# Nanobody substitutions against an NfeD-like C-terminal domain

Target, the NfeD-like C-terminal partner-binding domain: MHSDLSPSGRTGVLLVGTRGQRGPGEVLIRIRGGLETFLAWSDTELPKGTTVLVVDTRGRRTVDVVAWDASEPTS

Starting binder, a 125-residue nanobody: QVQLVESGGGSVQAGGSLRLSCAASGTVSSIKFSGWFRQAPGKEREGVAALINVAGKPYYADSVKGRFTVSLDNAKNTVYLQMNSLKPEDTALYYCAAARRVRELYLKADRYDYWGQGTQVTVSA

Co-folded model of the target and the binder:
Amino acid sequence: MHSDLSPSGRTGVLLVGTRGQRGPGEVLIRIRGGLETFLAWSDTELPKGTTVLVVDTRGRRTVDVVAWDASEPTS
Amino acid sequence: QVQLVESGGGSVQAGGSLRLSCAASGTVSSIKFSGWFRQAPGKEREGVAALINVAGKPYYADSVKGRFTVSLDNAKNTVYLQMNSLKPEDTALYYCAAARRVRELYLKADRYDYWGQGTQVTVSA
């Protein structure tokens, strides 16, 4: 019941890119049988159109995301 | 707080397999991110594998891709490292680690808040 309301563990697409610590973007997520937009924070800047994974929530329709296809950087 | 206990280390010949376990206790719901690190004598600790807990999404160092598999059993609060096709250069003290936040650069030690005491893996030729 409560897990059906949580965006954590879902993937989505950025409608507005993130700016790391300087500001959030916006992610579109399929949830509750529809499409909903959340404010999205990420550690690094992610451009519009990036597929992301929601890894945590902050409340007030705000989530933390990481890139779904991110590879480990060499340095 | 969170406590992490590794087990499953030991000695094996090259080409063999081992499975390490990392059992978590305490405020385990706070763990969002898990990792495995190793340290050989005289070397810096290096990241081996990581896992985003909520999705079971894994990440691996290039040196272990295709040989090691990280996984999570949520019912047991236990993270595993299945190590196949072991090589002498895999010899090290293996540590599990956990974090309260998911931060990219998943194989960097400074991303992690909690650490186990380590379990020795020795691979002989």

The site spanned target strand residues, including Leu53, Val55 and Val66, and nearby loops, including the tail from Trp68 onward. The nanobody initially engaged it mainly through CDR2 and CDR3.

All structures and binding outcomes here were computed, not measured. Numbering is sequential along each chain, without an antibody scheme. Each trial modified the binder and was compared with the best design so far.

## Trial 1: Lys32Asp + Glu104Val

Lys32 in CDR1 grazed target Asp56. Glu104 in CDR3 hydrogen-bonded to target Thr44 and the Ala67 backbone, and rested against Val66. Adding these substitutions was predicted to make binding far weaker. No reliable pose emerged. Asp32 may have repelled target Asp56, and valine has no side-chain hydrogen-bonding group.

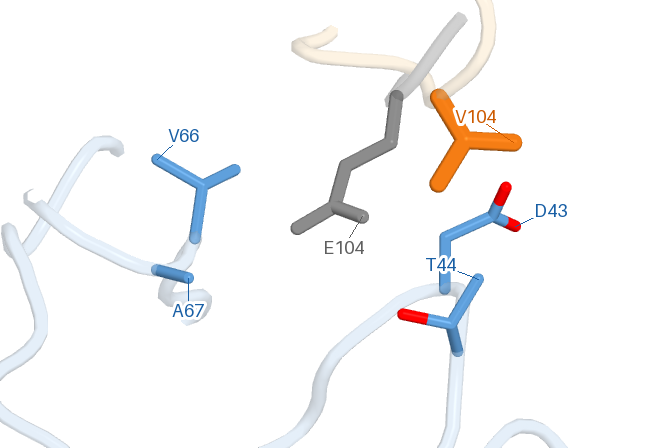
Glu104Val overlaid on the earlier pose near target Thr44, Val66 and Ala67, with the old side chain gray, the new one orange and target residues blue. Throughout, dashed lines are the polar contacts of just the one model drawn; only those that persist from model to model count as bonds in the text.

## Trial 2: Glu104Tyr + Leu105Gly

Glu104 bonded to target Thr44 and Ala67, while its neighbor Leu105 lay against target Pro73. Following these substitutions, the modelled complex showed essentially unchanged binding, and the starting design stayed. The Tyr104 backbone bonded to target Asp43, and Gly105 had no lasting contact. The new bond may have offset the losses.

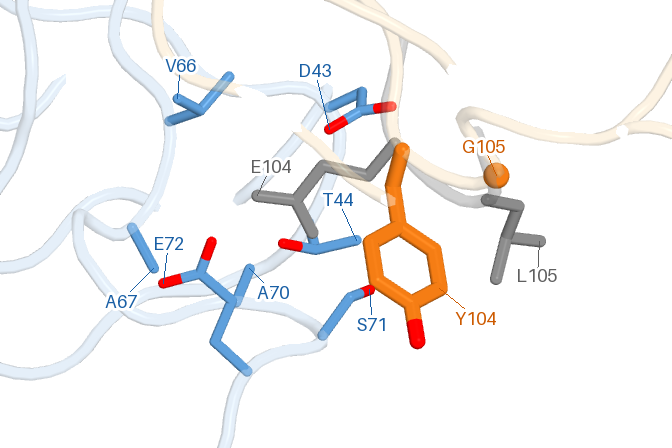
Glu104Tyr + Leu105Gly near target Asp43, Thr44 and Glu72.

## Trial 3: Val54Phe + Tyr59Arg

In CDR2, Val54 touched target Ser8 and Gly9, and Tyr59 touched Glu72. The pair was unfavorable for predicted binding. Phe54 met target Gly9, Leu53 and Val55, while Arg59 bonded to the Ala67 and Trp68 backbones. The binder shifted, gaining bonds to target Glu72 and Asp43 but pulling its Ala55 off target Leu53. The larger side chains may have disturbed CDR2's fit.

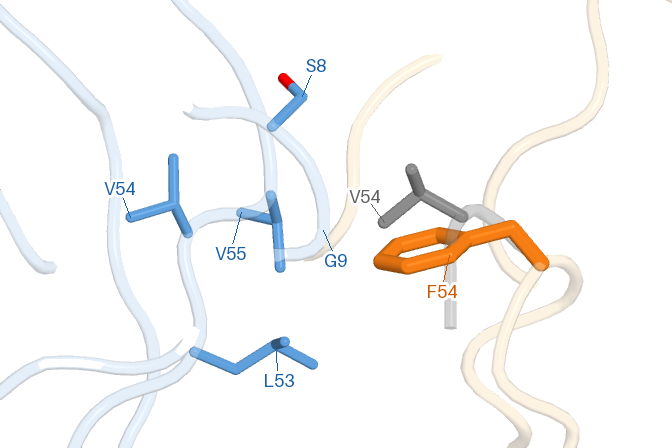
Val54Phe near target Gly9, Leu53 and Val55.

## Trial 4: Val54Phe + Glu104Gln

Val54 sat against target Ser8 and Gly9, and Glu104 against Thr44, Val66 and Ala67. For this pair, the model expected binding to fall sharply. The pose became uncertain. Phe54 had allowed a pose in trial 3, which cast suspicion on Gln104 or the combination.

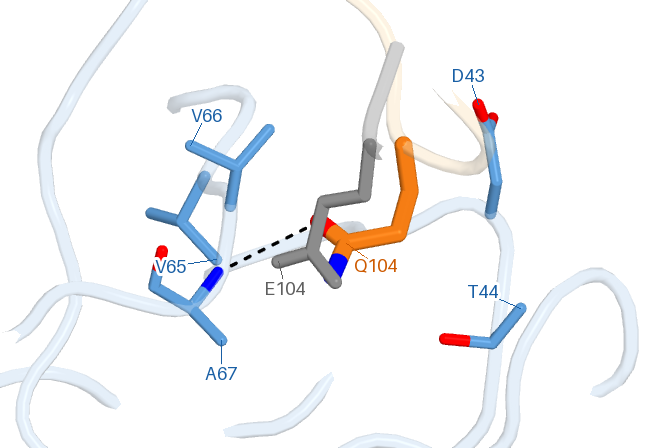
Glu104Gln near target Thr44, Val66 and Ala67.

## Trial 5: Ala55Gly + Tyr59Leu

Binder Ala55 contacted target Leu53, and Tyr59 contacted target Glu72. Adding these substitutions was expected to weaken binding greatly. The binder had no dependable placement. Glycine removed a packing methyl group, and leucine probably suited the acidic neighbor poorly.

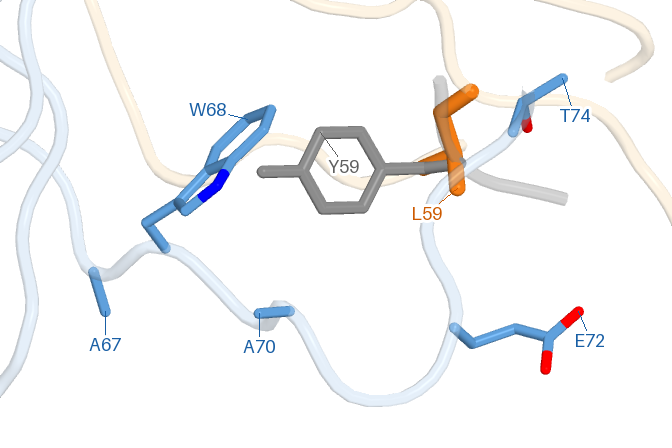
Tyr59Leu near target Trp68, Ala70 and Glu72.

## Trial 6: Ala55Val + Leu105Tyr

Ala55 and Leu105 rested on target Leu53 and Pro73, respectively. Following these substitutions, the complex showed impaired predicted binding. Binder Val55 touched target Gly9 and Leu53, while Tyr105 moved to Thr74 and Ser75. Binder Lys57 lost its bond to the target Trp68 backbone, but trial-to-trial contact changes alone did not establish the cause.

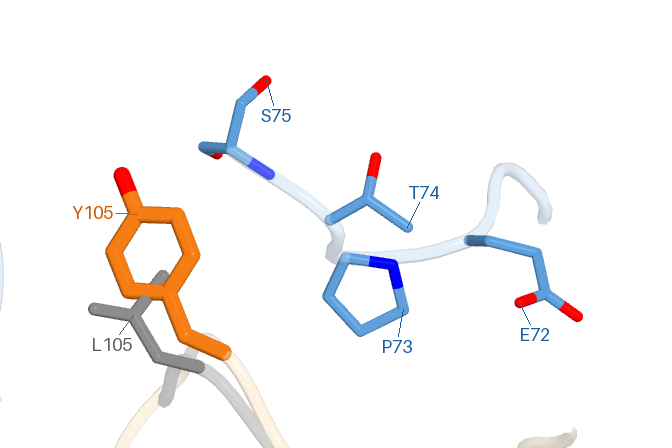
Leu105Tyr near target Pro73, Thr74 and Ser75.

## Trial 7: Tyr59Lys + Glu104Ser

Tyr59 leaned on target Glu72, and Glu104 bonded to target Thr44 and Ala67. The pair was favorable for predicted binding and became the best design so far.

Ser104 bonded to target Asp43 through both backbone and side chain, and Lys59 touched Pro73. The pose shifted, bringing binder Phe33, Val102 and Arg103 against target Val55, Asp64 and Asp43, respectively, although Lys57 lost its Trp68 bond. Removing a negative charge and adding a positive one plausibly suited this acidic surface. Neither substitution was tested alone.

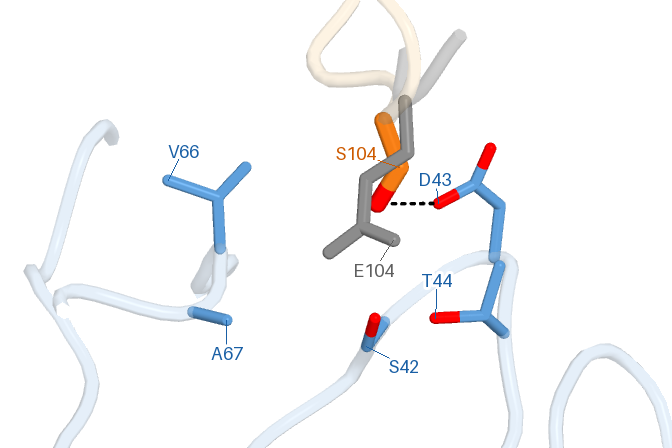
Glu104Ser near target Asp43, Thr44 and Val66.

## Trial 8: Phe33Ile + Lys108Tyr

Phe33 in CDR1 covered target Val55, whereas Lys108 in CDR3 had no consistent partner. For this pair, the model expected binding to fall. Neither new residue held a contact, and the shifted binder lost packing against target Asp43, Asp56 and Asp64. Isoleucine may have lacked the ring's reach.

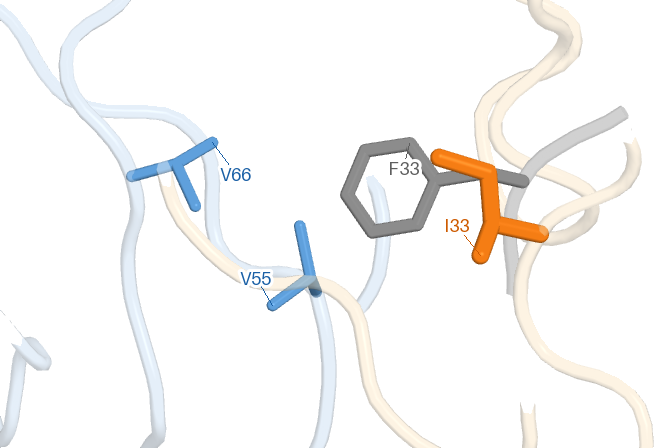
Phe33Ile near target Val55 and Val66.

## Trial 9: Val102Leu + Ser104Phe

Val102 in CDR3 touched target Val55 and Asp64, and Ser104 bonded to Asp43. Adding these substitutions was predicted to make binding much weaker. No convincing pose remained. Phenylalanine removed the bonding hydroxyl, and the added bulk may have crowded this arrangement.

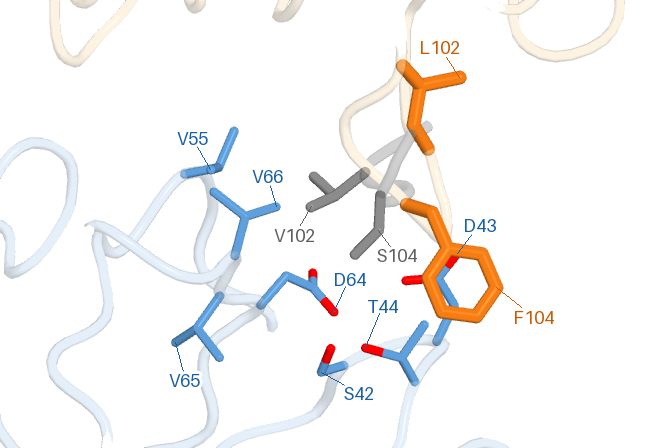
Val102Leu + Ser104Phe overlaid on the earlier pose near target Asp43, Val55 and Asp64.

## Trial 10: Ala55Phe + Ser104His

Ala55 met target Leu53, and Ser104 held target Asp43. Following these substitutions, the modelled complex showed severely impaired binding. Its pose was unresolved, perhaps because rings had replaced two small interface side chains.

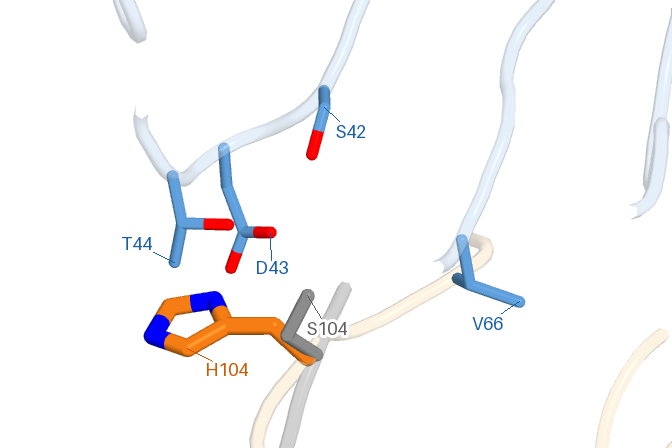
Ser104His overlaid on the earlier pose near target Asp43, Thr44 and Val66.

## Trial 11: Lys32His + Lys108Gly

Lys32 now formed a salt bridge with target Asp56, while Lys108 had no stable contact. The pair was strongly unfavorable for predicted binding. No trustworthy pose was found. Histidine, shorter and mostly neutral, probably could not sustain the bridge, and glycine may have loosened CDR3.

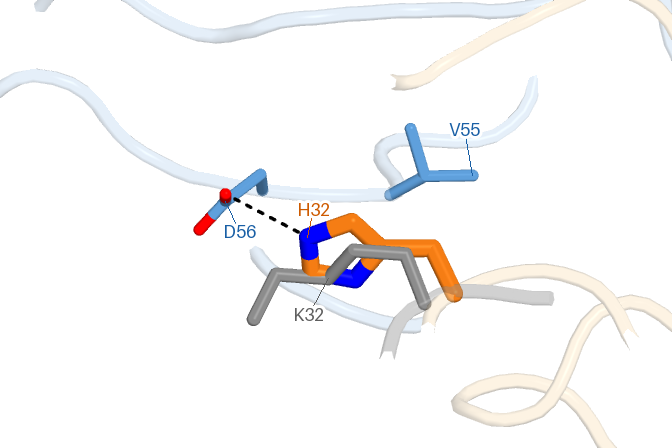
Lys32His near target Val55 and Asp56.

## Trial 12: Gly56Asn + Leu105Phe

Gly56 in CDR2 had no regular partner, and Leu105 only brushed target Pro73. For this pair, the model expected binding to rise, and it became the best design so far.

Phe105 nestled against target Thr44, Glu72 and Pro73, and its backbone bonded to Glu72. In the shifted pose, binder Lys57, Lys59 and framework Gly47 bonded to the backbones of target Trp68, Ala70 and Thr74, respectively. The ring may have helped seat the target's tail. Asn56 made no steady contact but could have influenced CDR2's shape.

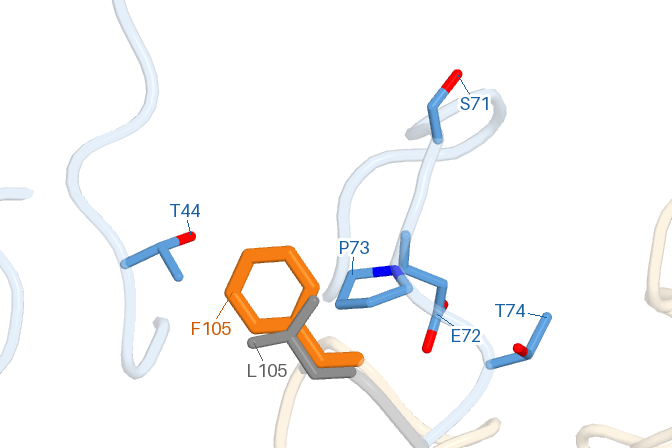
Leu105Phe near target Thr44, Glu72 and Pro73.

## Trial 13: Val54Ile + Leu107Pro

Binder Val54 touched target Ser8, Gly9 and Val55. Leu107 in CDR3 lay against target Thr74 and bonded to Glu72 through its backbone. Adding these substitutions was expected to make binding far weaker. The binder could not be placed reliably. Proline lacks a backbone NH, so it probably broke the Glu72 bond.

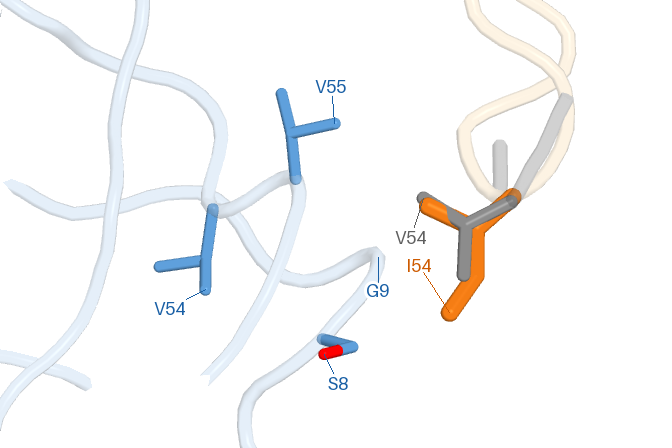
Val54Ile overlaid on the earlier pose near target Ser8, Gly9 and Val55.

## Trial 14: Ser104Tyr + Lys108Leu

Ser104 bonded to target Asp43. Lys108 now touched target Pro73 and Ser75, bonding to the latter's backbone. Following these substitutions, predicted binding was greatly impaired. No clear pose survived. Tyr104 had been tolerated beside Gly105 in trial 2, so the cause may have been its new surroundings or leucine's inability to replace the lysine bond.

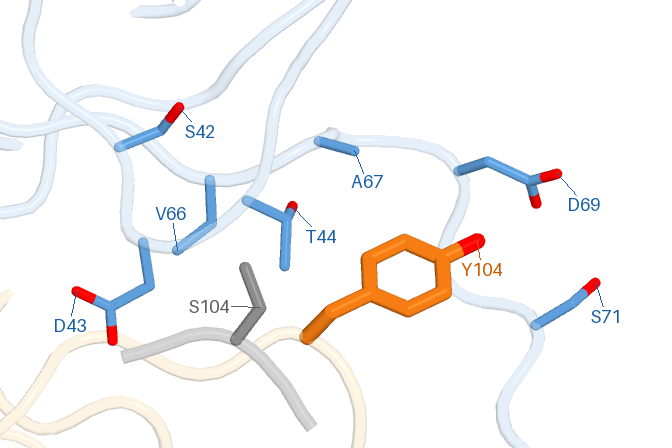
Ser104Tyr near target Asp43, Thr44 and Val66.

## Trial 15: Ser104Phe + Lys108Thr

Ser104 and Lys108 bonded to target Asp43 and Ser75, respectively. The pair was highly unfavorable for computed binding. The pose was indeterminate. Phenylalanine had no hydroxyl for target Asp43, and threonine was probably too short to reach Ser75.

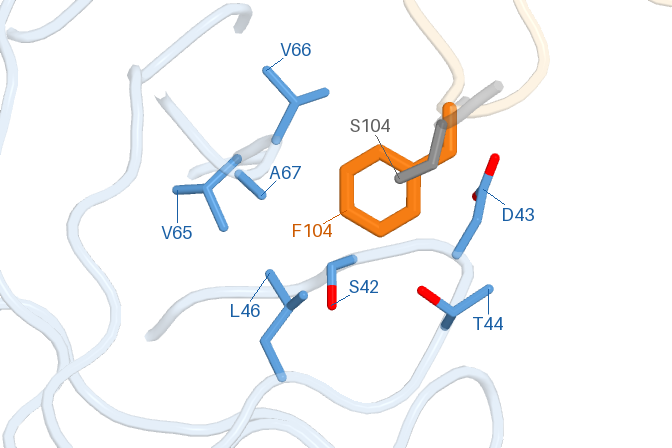
Ser104Phe near target Asp43, Thr44 and Val66.

## Trial 16: Val54Ala + Lys59Arg

Val54 contacted target Ser8, Gly9 and Val55. Lys59 formed a salt bridge with target Glu72 and bonded to the Ala70 backbone. For this pair, the model expected binding to drop steeply. No credible pose resulted. Alanine offered less packing surface, and arginine may have altered the bonding geometry despite keeping the charge.

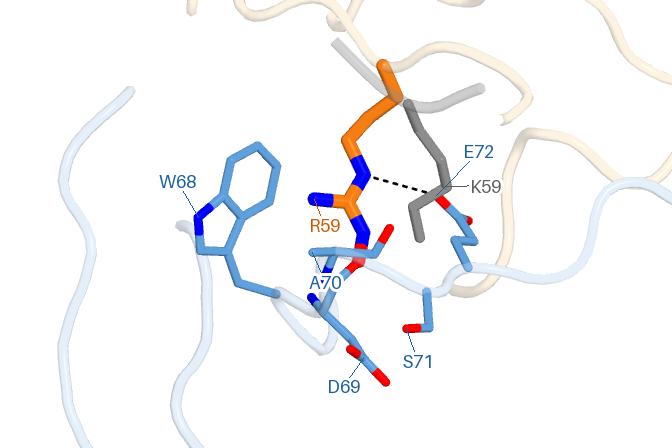
Lys59Arg near target Ala70 and Glu72.

## Trial 17: Ile52Met + Lys57Arg

In CDR2, Ile52 covered target Leu53 and Val55, while Lys57 lay along Trp68 and bonded to its backbone. Adding these substitutions was predicted to weaken binding drastically. The complex had no well-defined pose. Both retained their chemical character, suggesting that shape mattered at one or both positions.

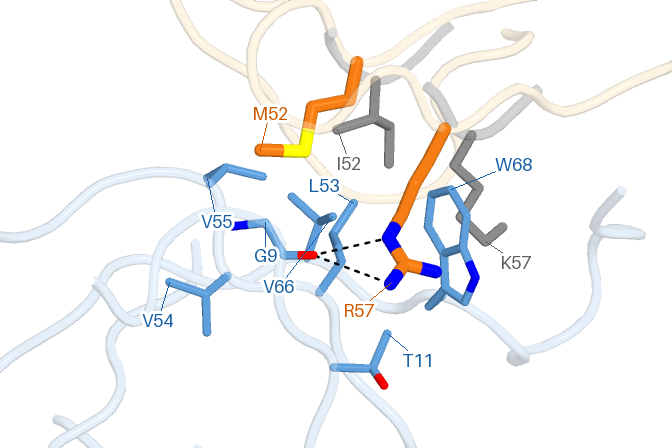
Ile52Met + Lys57Arg near target Leu53, Val55 and Trp68.

## Trial 18: Phe33Tyr + Leu107Tyr

Phe33 rested on target Val55, and Leu107 engaged target Glu72 and Thr74. Following these substitutions, the modelled complex showed much poorer binding. No firm pose emerged. A hydroxyl beside nonpolar target Val55, or a ring crowding the tail, could have been responsible.

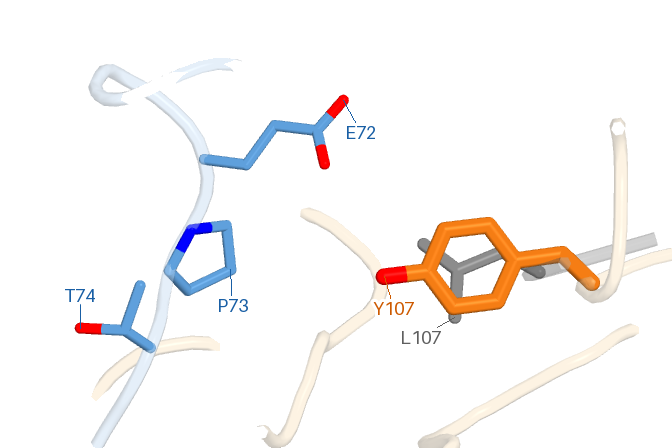
Leu107Tyr near target Glu72, Pro73 and Thr74.

## Final design

The overall best came from trial 12 and carried Gly56Asn + Tyr59Lys + Glu104Ser + Leu105Phe. Its predicted binding was far better than the starting design's, with a confidently modelled interface.

Final sequence: QVQLVESGGGSVQAGGSLRLSCAASGTVSSIKFSGWFRQAPGKEREGVAALINVANKPKYADSVKGRFTVSLDNAKNTVYLQMNSLKPEDTALYYCAAARRVRSFYLKADRYDYWGQGTQVTVSA

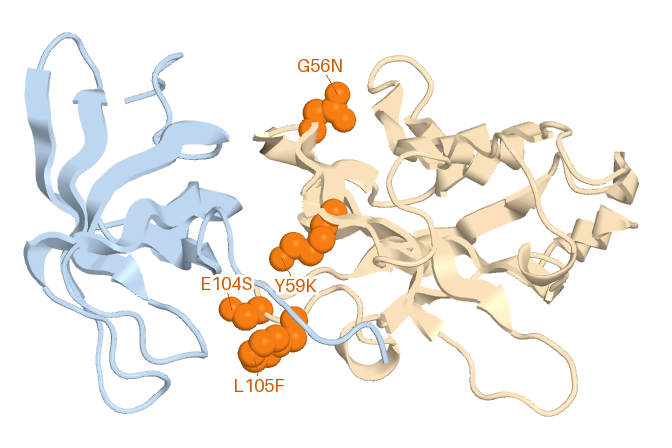
The final complex, with the target pale blue, the binder pale orange and side chains differing from the start as orange spheres.

## What this target wants from a binder

The predictions favored nonpolar packing on the target's Leu53–Val55 strand, supplied by binder Phe33, Ile52, Val54, Ala55 and Val102. Around this patch, they favored lysines at binder positions 32 and 59 for target Asp56 and Glu72, and a small hydroxyl side chain at 104 for Asp43.

Along the target's tail, the favored binder placed a phenylalanine ring at 105 against Pro73 and offered Glu72 backbone hydrogen bonds from positions 105 to 107. Its Lys57 and Lys108 reached the backbones of target Trp68 and Ser75.

The predictions disfavored resizing the nonpolar contacts, replacing those lysines even with arginine, putting proline at 107, or exchanging Ser104 for a ring. Because every trial changed two residues, these preferences for individual positions remain inferences.